The target is FAD assembly factor SdhE from Coxiella burnetii.

Target sequence: MNEPLASKKIRWKCRRGMLELDILLERFYEEKFRSLTKNEKEIFNQLLDQPDPLLYDWLLGHVTPESSEFKKIIRKIQQLSS

Starting antibody Fv, numbered sequentially along each chain: VH: QVQLQESGPGLVKPSETLSLTCTVSGFSTKNDLDHWVRQAPGKGLEWLGVIILKEPIRYNTPFTSRLTISVDTSKNQFSLKLSSVTAADTAVYYCARNRIGTNMHWGQGTLVTVSS VL: EIVLTQSPDFQSVTPKEKVTITCRASQSVGYFLHWYQQKPDQSPKLLIKHASQLISGIPSRFSGSGSGTDFTLTINSLEAEDAATYYCQQNMVLPWTFGQGTKLEIK

Modelled complex:
Amino acid sequence: MNEPLASKKIRWKCRRGMLELDILLERFYEEKFRSLTKNEKEIFNQLLDQPDPLLYDWLLGHVTPESSEFKKIIRKIQQLSS
Amino acid sequence: QVQLQESGPGLVKPSETLSLTCTVSGFSTKNDLDHWVRQAPGKGLEWLGVIILKEPIRYNTPFTSRLTISVDTSKNQFSLKLSSVTAADTAVYYCARNRIGTNMHWGQGTLVTVSS
Amino acid sequence: EIVLTQSPDFQSVTPKEKVTITCRASQSVGYFLHWYQQKPDQSPKLLIKHASQLISGIPSRFSGSGSGTDFTLTINSLEAEDAATYYCQQNMVLPWTFGQGTKLEIK
């Protein structure tokens, strides 16, 4: 099955060049992204626009984002990594 | 607290293969990063590579043709093989582990001397 | 790859004095810069992670600061057991790299 071009752009954005972020984000993309709703996919795409240090702190649970939509996606990423 | 111990021959002849094993006190999970680092006598620390379960192994670029890192989960071990060694490969070799987002824990290190 | 340059390479210091060691990265590493202490014949010991976070069990005389490309390790009131070589290390980008080291001796 061919991935849509928009999904391939999102997949590419998961690769930050920071090892631990790459592992967390790429695993989530490969295992859960297709099962996300259209809205959840868009929120994940927006999450990937955040700076690496902030994203690291959110994914590791050091800081909680204010956005409830970001919270939901981050919890899904955290659940896969547990 | 996780504990790591390196083992292997302390003397290796030039052109042969240096082989080391790290035994870890805890199971390897998909979130454990297992590293090899070395330090030539009187010199600084050099990161060699990392293995994570079900991920491509990552090597430091100068070592990609000579270095193999592997894991044996049934024995809680991961290993290093460095082929075609020279005197420049004489170093203390450390194994280390961190879990994603956590601190590194280091083994004691083992000196490997490459000499005729 | 990111080169980490420490200063000074060597320093002989009187007990109870303040010591400052710097680490400069060839490109930004954000806060992903860590400090290790290494004594002869020992493995590296983590002192500070993420630029400024003191590791549990490390004396409070150690502190770290900085972000981006310029970082500082400070030892307030140096003690005899602090004689060691100190390394900065970055894990922002593979390959993970270390500074060349700063050796501290006690006068």
């Amino acid at each position: 099955m061919n991935e849509p071009l928009a999904s391939k752009k999102i997949r590419w954005k998961c690769r930050r060049g920071m090892l631990e972020l790459d592992i967390l984000l790429e695993r989530f993309y490969e295992e859960k992204f297709r099962s996300l709703t259209k809205n959840e996919k868009e929120i994940f795409n927006q999450l990937l626009d955040q700076p690496d240090p902030l994203l690291y702190d959110w994914l590791l649970g050091h800081v909680t984002p204010e956005s409830s939509e970001f919270k939901k996606i981050i919890r899904k990423i955290q659940q896969l990594s547990s | 607290q996780v504990q790591l111990q390196e083992s292997g021959p302390g003397l290796v002849k030039p052109s042969e293969t240096l082989s080391l094993t790290c035994t870890v006190s805890g199971f390897s999970t998909k979130n454990d990063l297992d590293h090899w680092v070395r330090q030539a006598p009187g010199k600084g620390l050099e990161w060699l590579g990392v293995i994570i379960l079900k991920e491509p192994i990552r090597y430091n670029t100068p070592f990609t043709s000579r270095l193999t890192i592997s894991v044996d989960t049934s024995k809680n071990q991961f290993s290093l093989k460095l082929s075609s060694v020279t005197a420049a490969d004489t170093a203390v070799y450390y194994c280390a582990r961190n879990r994603i987002g956590t601190n590194m824990h280091w083994g004691q290190g083992t000196l490997v001397t490459v000499s005729s | 790859e990111i080169v980490l340059t420490q200063s000074p390479d060597f320093q002989s210091v009187t007990p109870k004095e303040k010591v400052t060691i710097t680490c400069r990265a060839s490109q930004s590493v954000g806060y992903f810069l860590h400090w290790y202490q290494q004594k002869p014949d020992q493995s590296p010991k983590l002192l500070i992670k993420h630029a400024s976070q003191l590791i549990s069990g490390i004396p409070s005389r150690f502190s770290g600061s900085g972000s981006g490309t310029d970082f500082t390790l400070t030892i307030n009131s140096l003690e005899a057991e602090d004689a060691a070589t100190y390394y900065c290390q970055q894990n922002m980008v593979l390959p993970w790299t270390f500074g060349q080291g700063t050796k501290l001796e006690i006068k």

All structures and outcomes here are computed predictions, and none has been tested experimentally.

## Round 1: both chains

Heavy-chain Lys30→Arg + Thr102→Gly accompany light-chain Asn91→Ser + Val93→Lys. Lys30, in CDR-H1, contacts target Arg27, Leu80 and Ser81, while Thr102, in CDR-H3, has no steady partner. In CDR-L3, Asn91 and Val93 only graze target Met18 and Gly17, respectively.

The calculation favors the combination, which becomes the reference. Arg30 stays against target Arg27 despite their like charge and forms a salt bridge with target Glu31. Lys93 pairs with target Asp52, hydrogen-bonds to the Arg16 backbone and rests on Gly17. These charge pairs plausibly explain the gain, although no substitution is isolated.

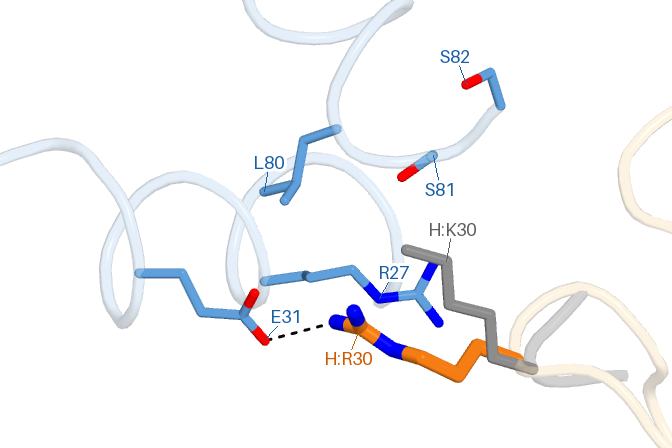
Heavy-chain Lys30→Arg near target Arg27, Glu31 and Ser81, with the old side chain gray, the new one orange and target residues blue. These views use one predicted model apiece and draw its polar contacts as dashes; the text follows the consensus of the predictions, so the two can differ.

## Round 2: light-chain 31

Light-chain Tyr31→Ser replaces a CDR-L1 ring that lies against target Asp57 and hydrogen-bonds to it. The calculation is indifferent, and the reference stands. Ser31 has no steady target contact, suggesting that the tyrosine's interactions add little net benefit.

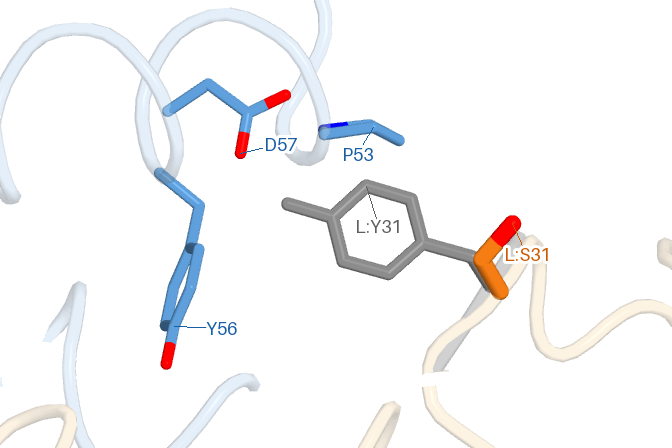
Light-chain Tyr31→Ser beside target Pro53, Tyr56 and Asp57.

## Round 3: heavy-chain 100

Heavy-chain Ile100→Trp enlarges a CDR-H3 residue seated against target Glu20, Ile23 and Leu24. The variant is disfavored and set aside. Trp100 keeps those partners and reaches target Leu60, but heavy-chain Asn31 loses its hydrogen bond to target Arg27, and heavy-chain Leu33 leaves target Ile23. The bulky indole may displace CDR-H1 from this helix.

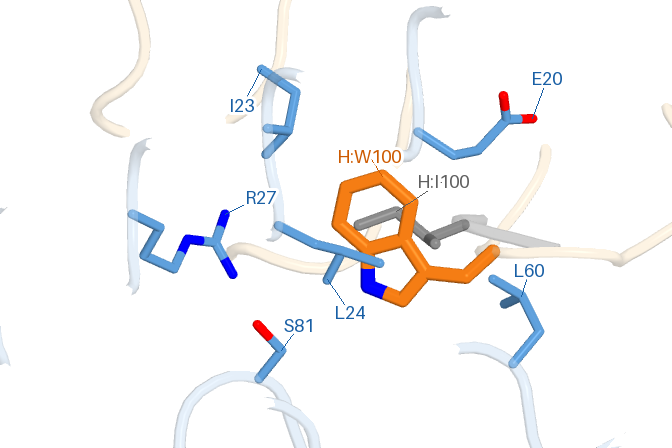
Heavy-chain Ile100→Trp among target Glu20, Ile23, Leu24 and Leu60.

## Round 4: light-chain 93

Light-chain Lys93→Asn removes the charge from a residue that engages target Arg16, Gly17 and Asp52. It is probably disfavored, so lysine stays. Asn93 hydrogen-bonds to the target Gly17 backbone but cannot replace the Asp52 salt bridge. Heavy-chain Arg58 also loses its bridges to target Asp22 and Glu26, so poorer charge pairing is a possible cause.

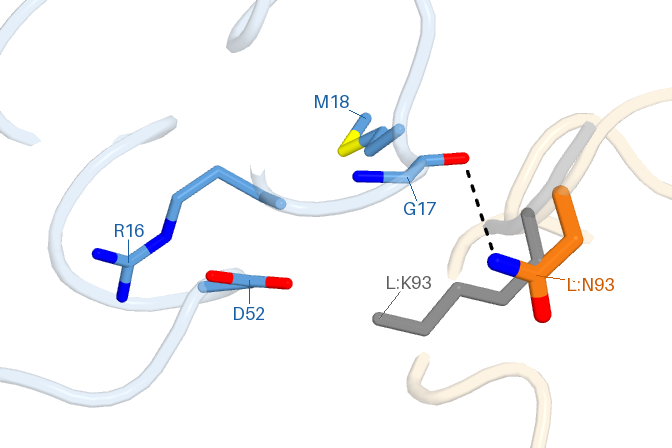
Light-chain Lys93→Asn with target Arg16, Gly17 and Asp52.

## Round 5: both chains

Heavy-chain Arg30→Tyr + Ile100→Trp join light-chain His50→Ile + Met92→Asp. In the reference, Arg30 meets target Arg27 and Glu31, and Ile100 meets target Glu20, Ile23 and Leu24. His50, in CDR-L2, rests on target Tyr56, and Met92, in CDR-L3, on target Pro53.

The calculation strongly disfavors this set, which is dropped. The antibody cannot be placed reliably, so its contacts offer no explanation. Trp100 is already disfavored alone, and losing a salt bridge or putting a carboxylate against proline could add to the cost.

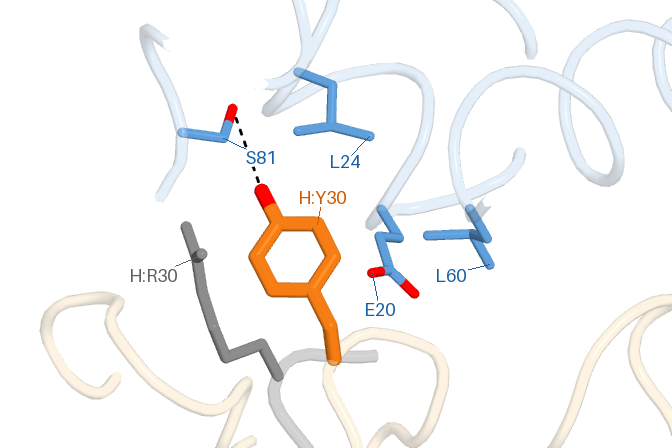
Heavy-chain Arg30→Tyr, with the old binder superimposed on the new pose, near target Glu20, Leu24, Leu60 and Ser81.

## Round 6: light-chain 30

Light-chain Gly30→Ser adds a side chain at a CDR-L1 position with no steady target contact. Slightly favored by the calculation, it becomes the reference. Ser30 sits against target Pro53, probably extending the contact surface a little, and may also stiffen the loop.

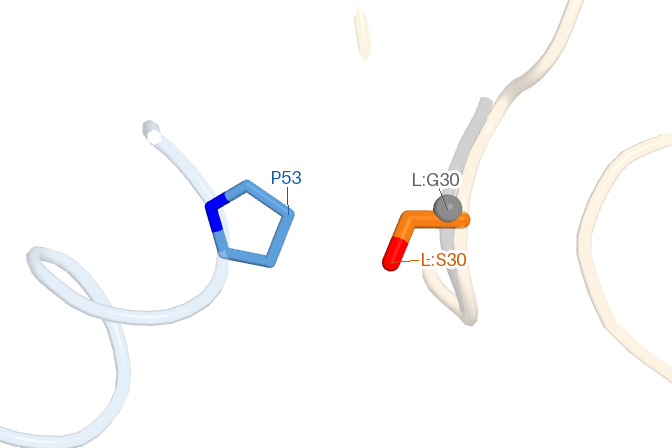
Light-chain Gly30→Ser next to target Pro53.

## Round 7: CDR-L1 and CDR-L3

The substitutions are light-chain Phe32→Trp + Lys93→Tyr + Leu94→Ile + Trp96→Leu. Phe32 covers target Met18, Pro53 and Tyr56, and Lys93 engages target Arg16 and Asp52. Leu94 and Trp96 both touch target Leu19, and Leu94 shares a backbone hydrogen bond with target Gly17.

The set is disfavored, leaving the reference unchanged. Trp32 additionally reaches target Asp52, but Tyr93 loses the lysine's polar interactions, Ile94 lacks the backbone bond, and Leu96 no longer holds target Leu19. The CDR-L3 losses may dominate, though their separate effects are unresolved.

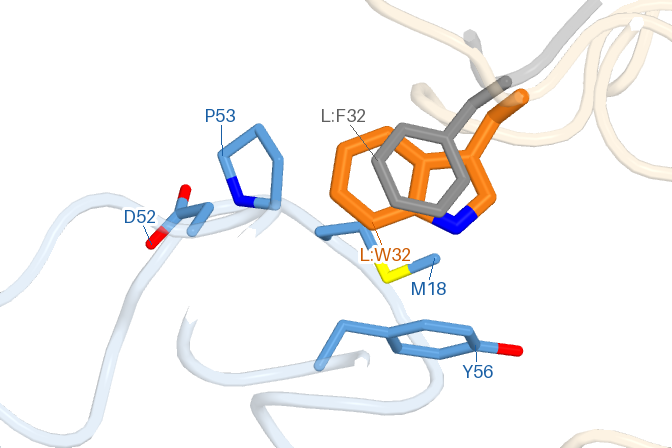
Light-chain Phe32→Trp with target Met18, Asp52, Pro53 and Tyr56.

## Round 8: light-chain 91

Light-chain Ser91→Ile puts a branched hydrophobic residue where serine just brushes target Met18. The calculation disfavors it, and serine is retained. Ile91 makes equally marginal contact, while heavy-chain Asn98 gains a hydrogen bond to target Glu20. These contacts do not explain the result; crowding within the antibody is one possibility.

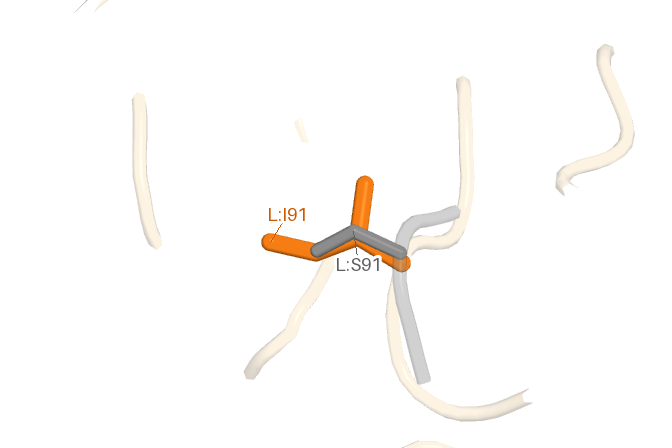
Light-chain Ser91→Ile, with no target residue near enough to draw.

## Round 9: heavy-chain 52

Heavy-chain Ile52→Thr shortens a CDR-H2 side chain that leans on target Ile23. This variant is slightly favored and takes over as the reference. Thr52 scarcely reaches target Ile23, which heavy-chain Glu55 now contacts. The smaller residue may let the loop settle more comfortably against the helix.

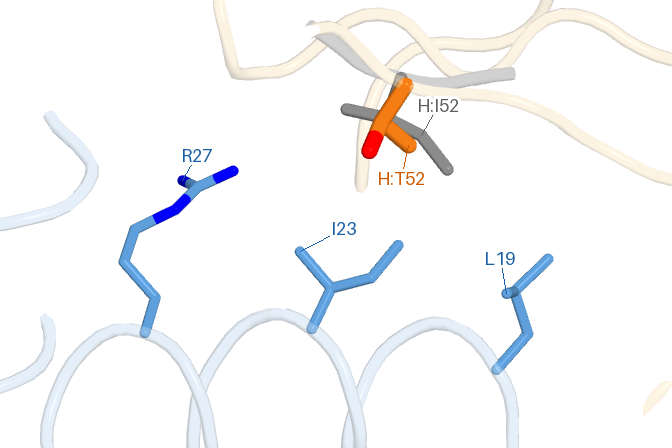
Heavy-chain Ile52→Thr near target Leu19, Ile23 and Arg27.

## Round 10: light-chain 31

Light-chain Tyr31→Asn again replaces the partner of target Asp57. The result is essentially neutral, and tyrosine remains. Asn31 makes no lasting target contact, and heavy-chain Gly101 loses its backbone hydrogen bond to target Glu20. As with serine, the ring appears dispensable.

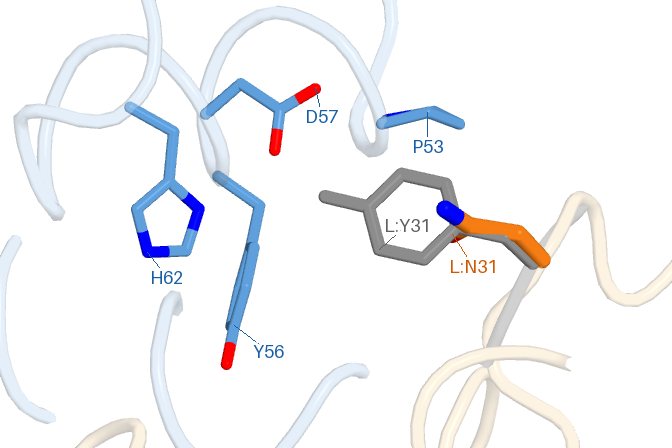
Light-chain Tyr31→Asn beside target Pro53, Tyr56, Asp57 and His62.

## Round 11: heavy-chain 55

Heavy-chain Glu55→Met alters a CDR-H2 residue that touches target Ile23 and forms a salt bridge with target Arg27. The calculation shows no clear preference, so glutamate stays. Met55 lies against target Ile23 and Glu26, and this packing may offset the missing charge pair.

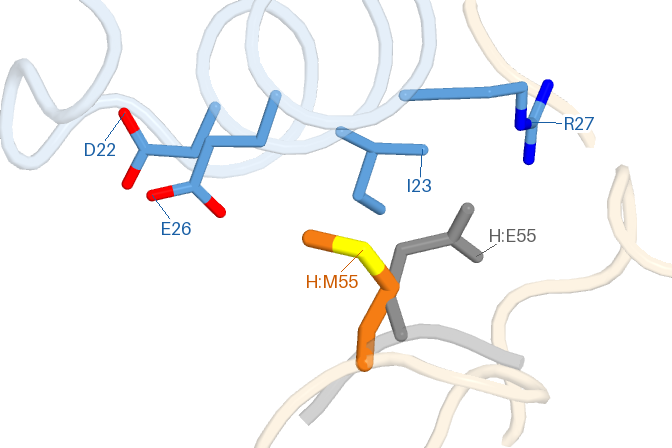
Heavy-chain Glu55→Met with target Ile23, Glu26 and Arg27.

## Round 12: heavy-chain 101

Heavy-chain Gly101→Lys adds a long side chain where the CDR-H3 backbone hydrogen-bonds to target Glu20. Neither favored nor disfavored, it is not carried forward. The hydrogen bond disappears, but Lys101 and heavy-chain Ile100 both reach target Leu60, apparently an even trade.

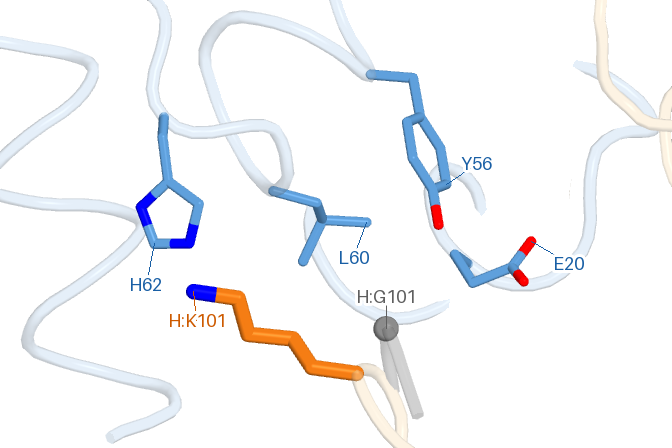
Heavy-chain Gly101→Lys near target Glu20, Tyr56 and Leu60.

## Round 13: heavy-chain 58

Heavy-chain Arg58→Glu reverses a CDR-H2 charge that pairs with target Asp22 and Glu26 but sits close to the positive target Arg15. The variant comes out about level, and the reference holds. Glu58 pairs with target Arg15 instead, while light-chain Lys93 loses its bridge to target Asp52. The mixed charges around position 58 seem to accommodate either sign.

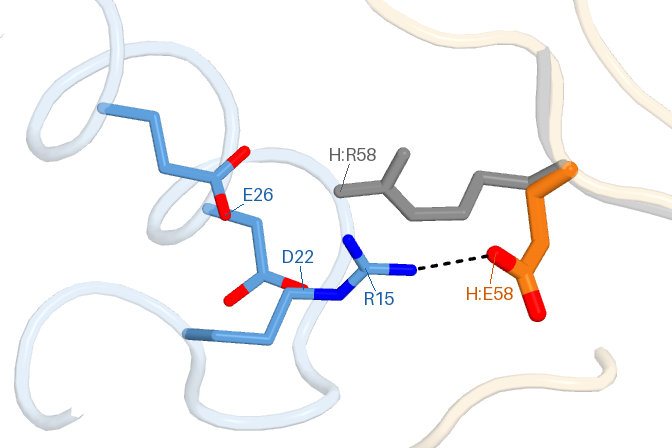
Heavy-chain Arg58→Glu among target Arg15, Asp22 and Glu26.

## Round 14: light-chain 32

Light-chain Phe32→Ile removes the ring lying against target Met18, Pro53 and Tyr56. The calculation rates the two designs alike, and phenylalanine is kept. Ile32 retains target Met18 and Tyr56 but loses Pro53, and the light-chain Lys93 salt bridge lapses again. Compensation may come from light-chain His50 hydrogen-bonding to target Tyr56 and light-chain Met92 reaching target Met18.

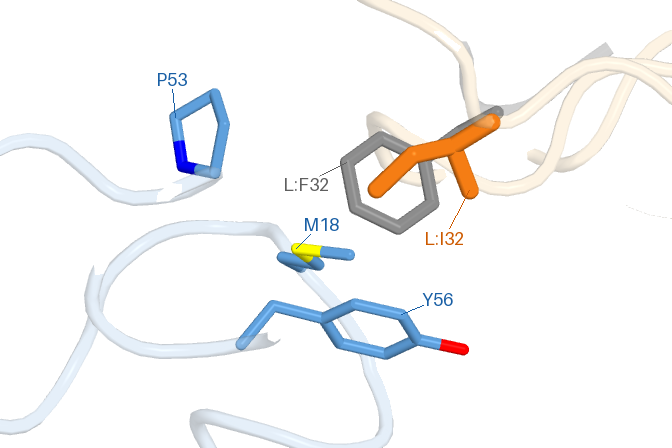
Light-chain Phe32→Ile with target Met18, Pro53 and Tyr56.

## The resulting design

The best design is that of round 9, which the calculation strongly favors over the start. It carries heavy-chain Lys30→Arg + Ile52→Thr + Thr102→Gly and light-chain Gly30→Ser + Asn91→Ser + Val93→Lys.

Final sequence: VH: QVQLQESGPGLVKPSETLSLTCTVSGFSTRNDLDHWVRQAPGKGLEWLGVITLKEPIRYNTPFTSRLTISVDTSKNQFSLKLSSVTAADTAVYYCARNRIGGNMHWGQGTLVTVSS VL: EIVLTQSPDFQSVTPKEKVTITCRASQSVSYFLHWYQQKPDQSPKLLIKHASQLISGIPSRFSGSGSGTDFTLTINSLEAEDAATYYCQQSMKLPWTFGQGTKLEIK

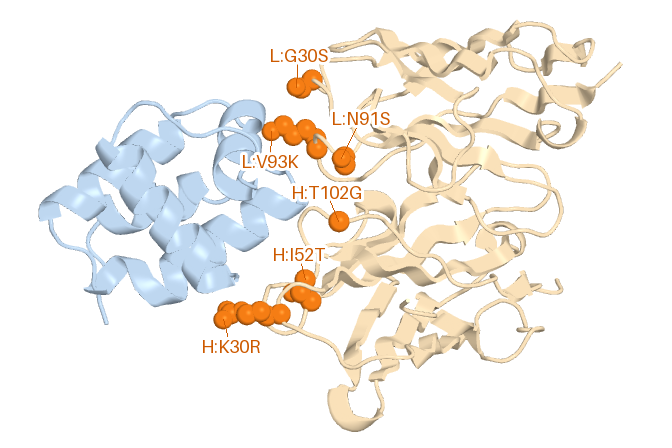
The whole final complex, with the target pale blue, the binder pale orange and side chains differing from the start as orange spheres.

The predictions favor a hydrophobic center bordered by complementary charges. Heavy-chain Leu33 and Val50 and light-chain Leu94 and Trp96 surround target Leu19, while heavy-chain Ile100 covers target Ile23 and Leu24. At light-chain 32, either phenylalanine or isoleucine suits target Met18 and Tyr56. Long positive side chains at heavy-chain 30 and light-chain 93 match target Glu31 and Asp52, although Arg30 is never tested alone and the Asp52 bridge can lapse without a net penalty. Small polar residues are preferred at light-chain 91 and, slightly, at light-chain 30 and heavy-chain 52.

Light-chain 31 and heavy-chain 55, 58 and 101 tolerate the alternatives tried. The predictions argue against tryptophan at heavy-chain 100, isoleucine at light-chain 91, probably asparagine at light-chain 93, and combinations that give up charge pairs and established packing together.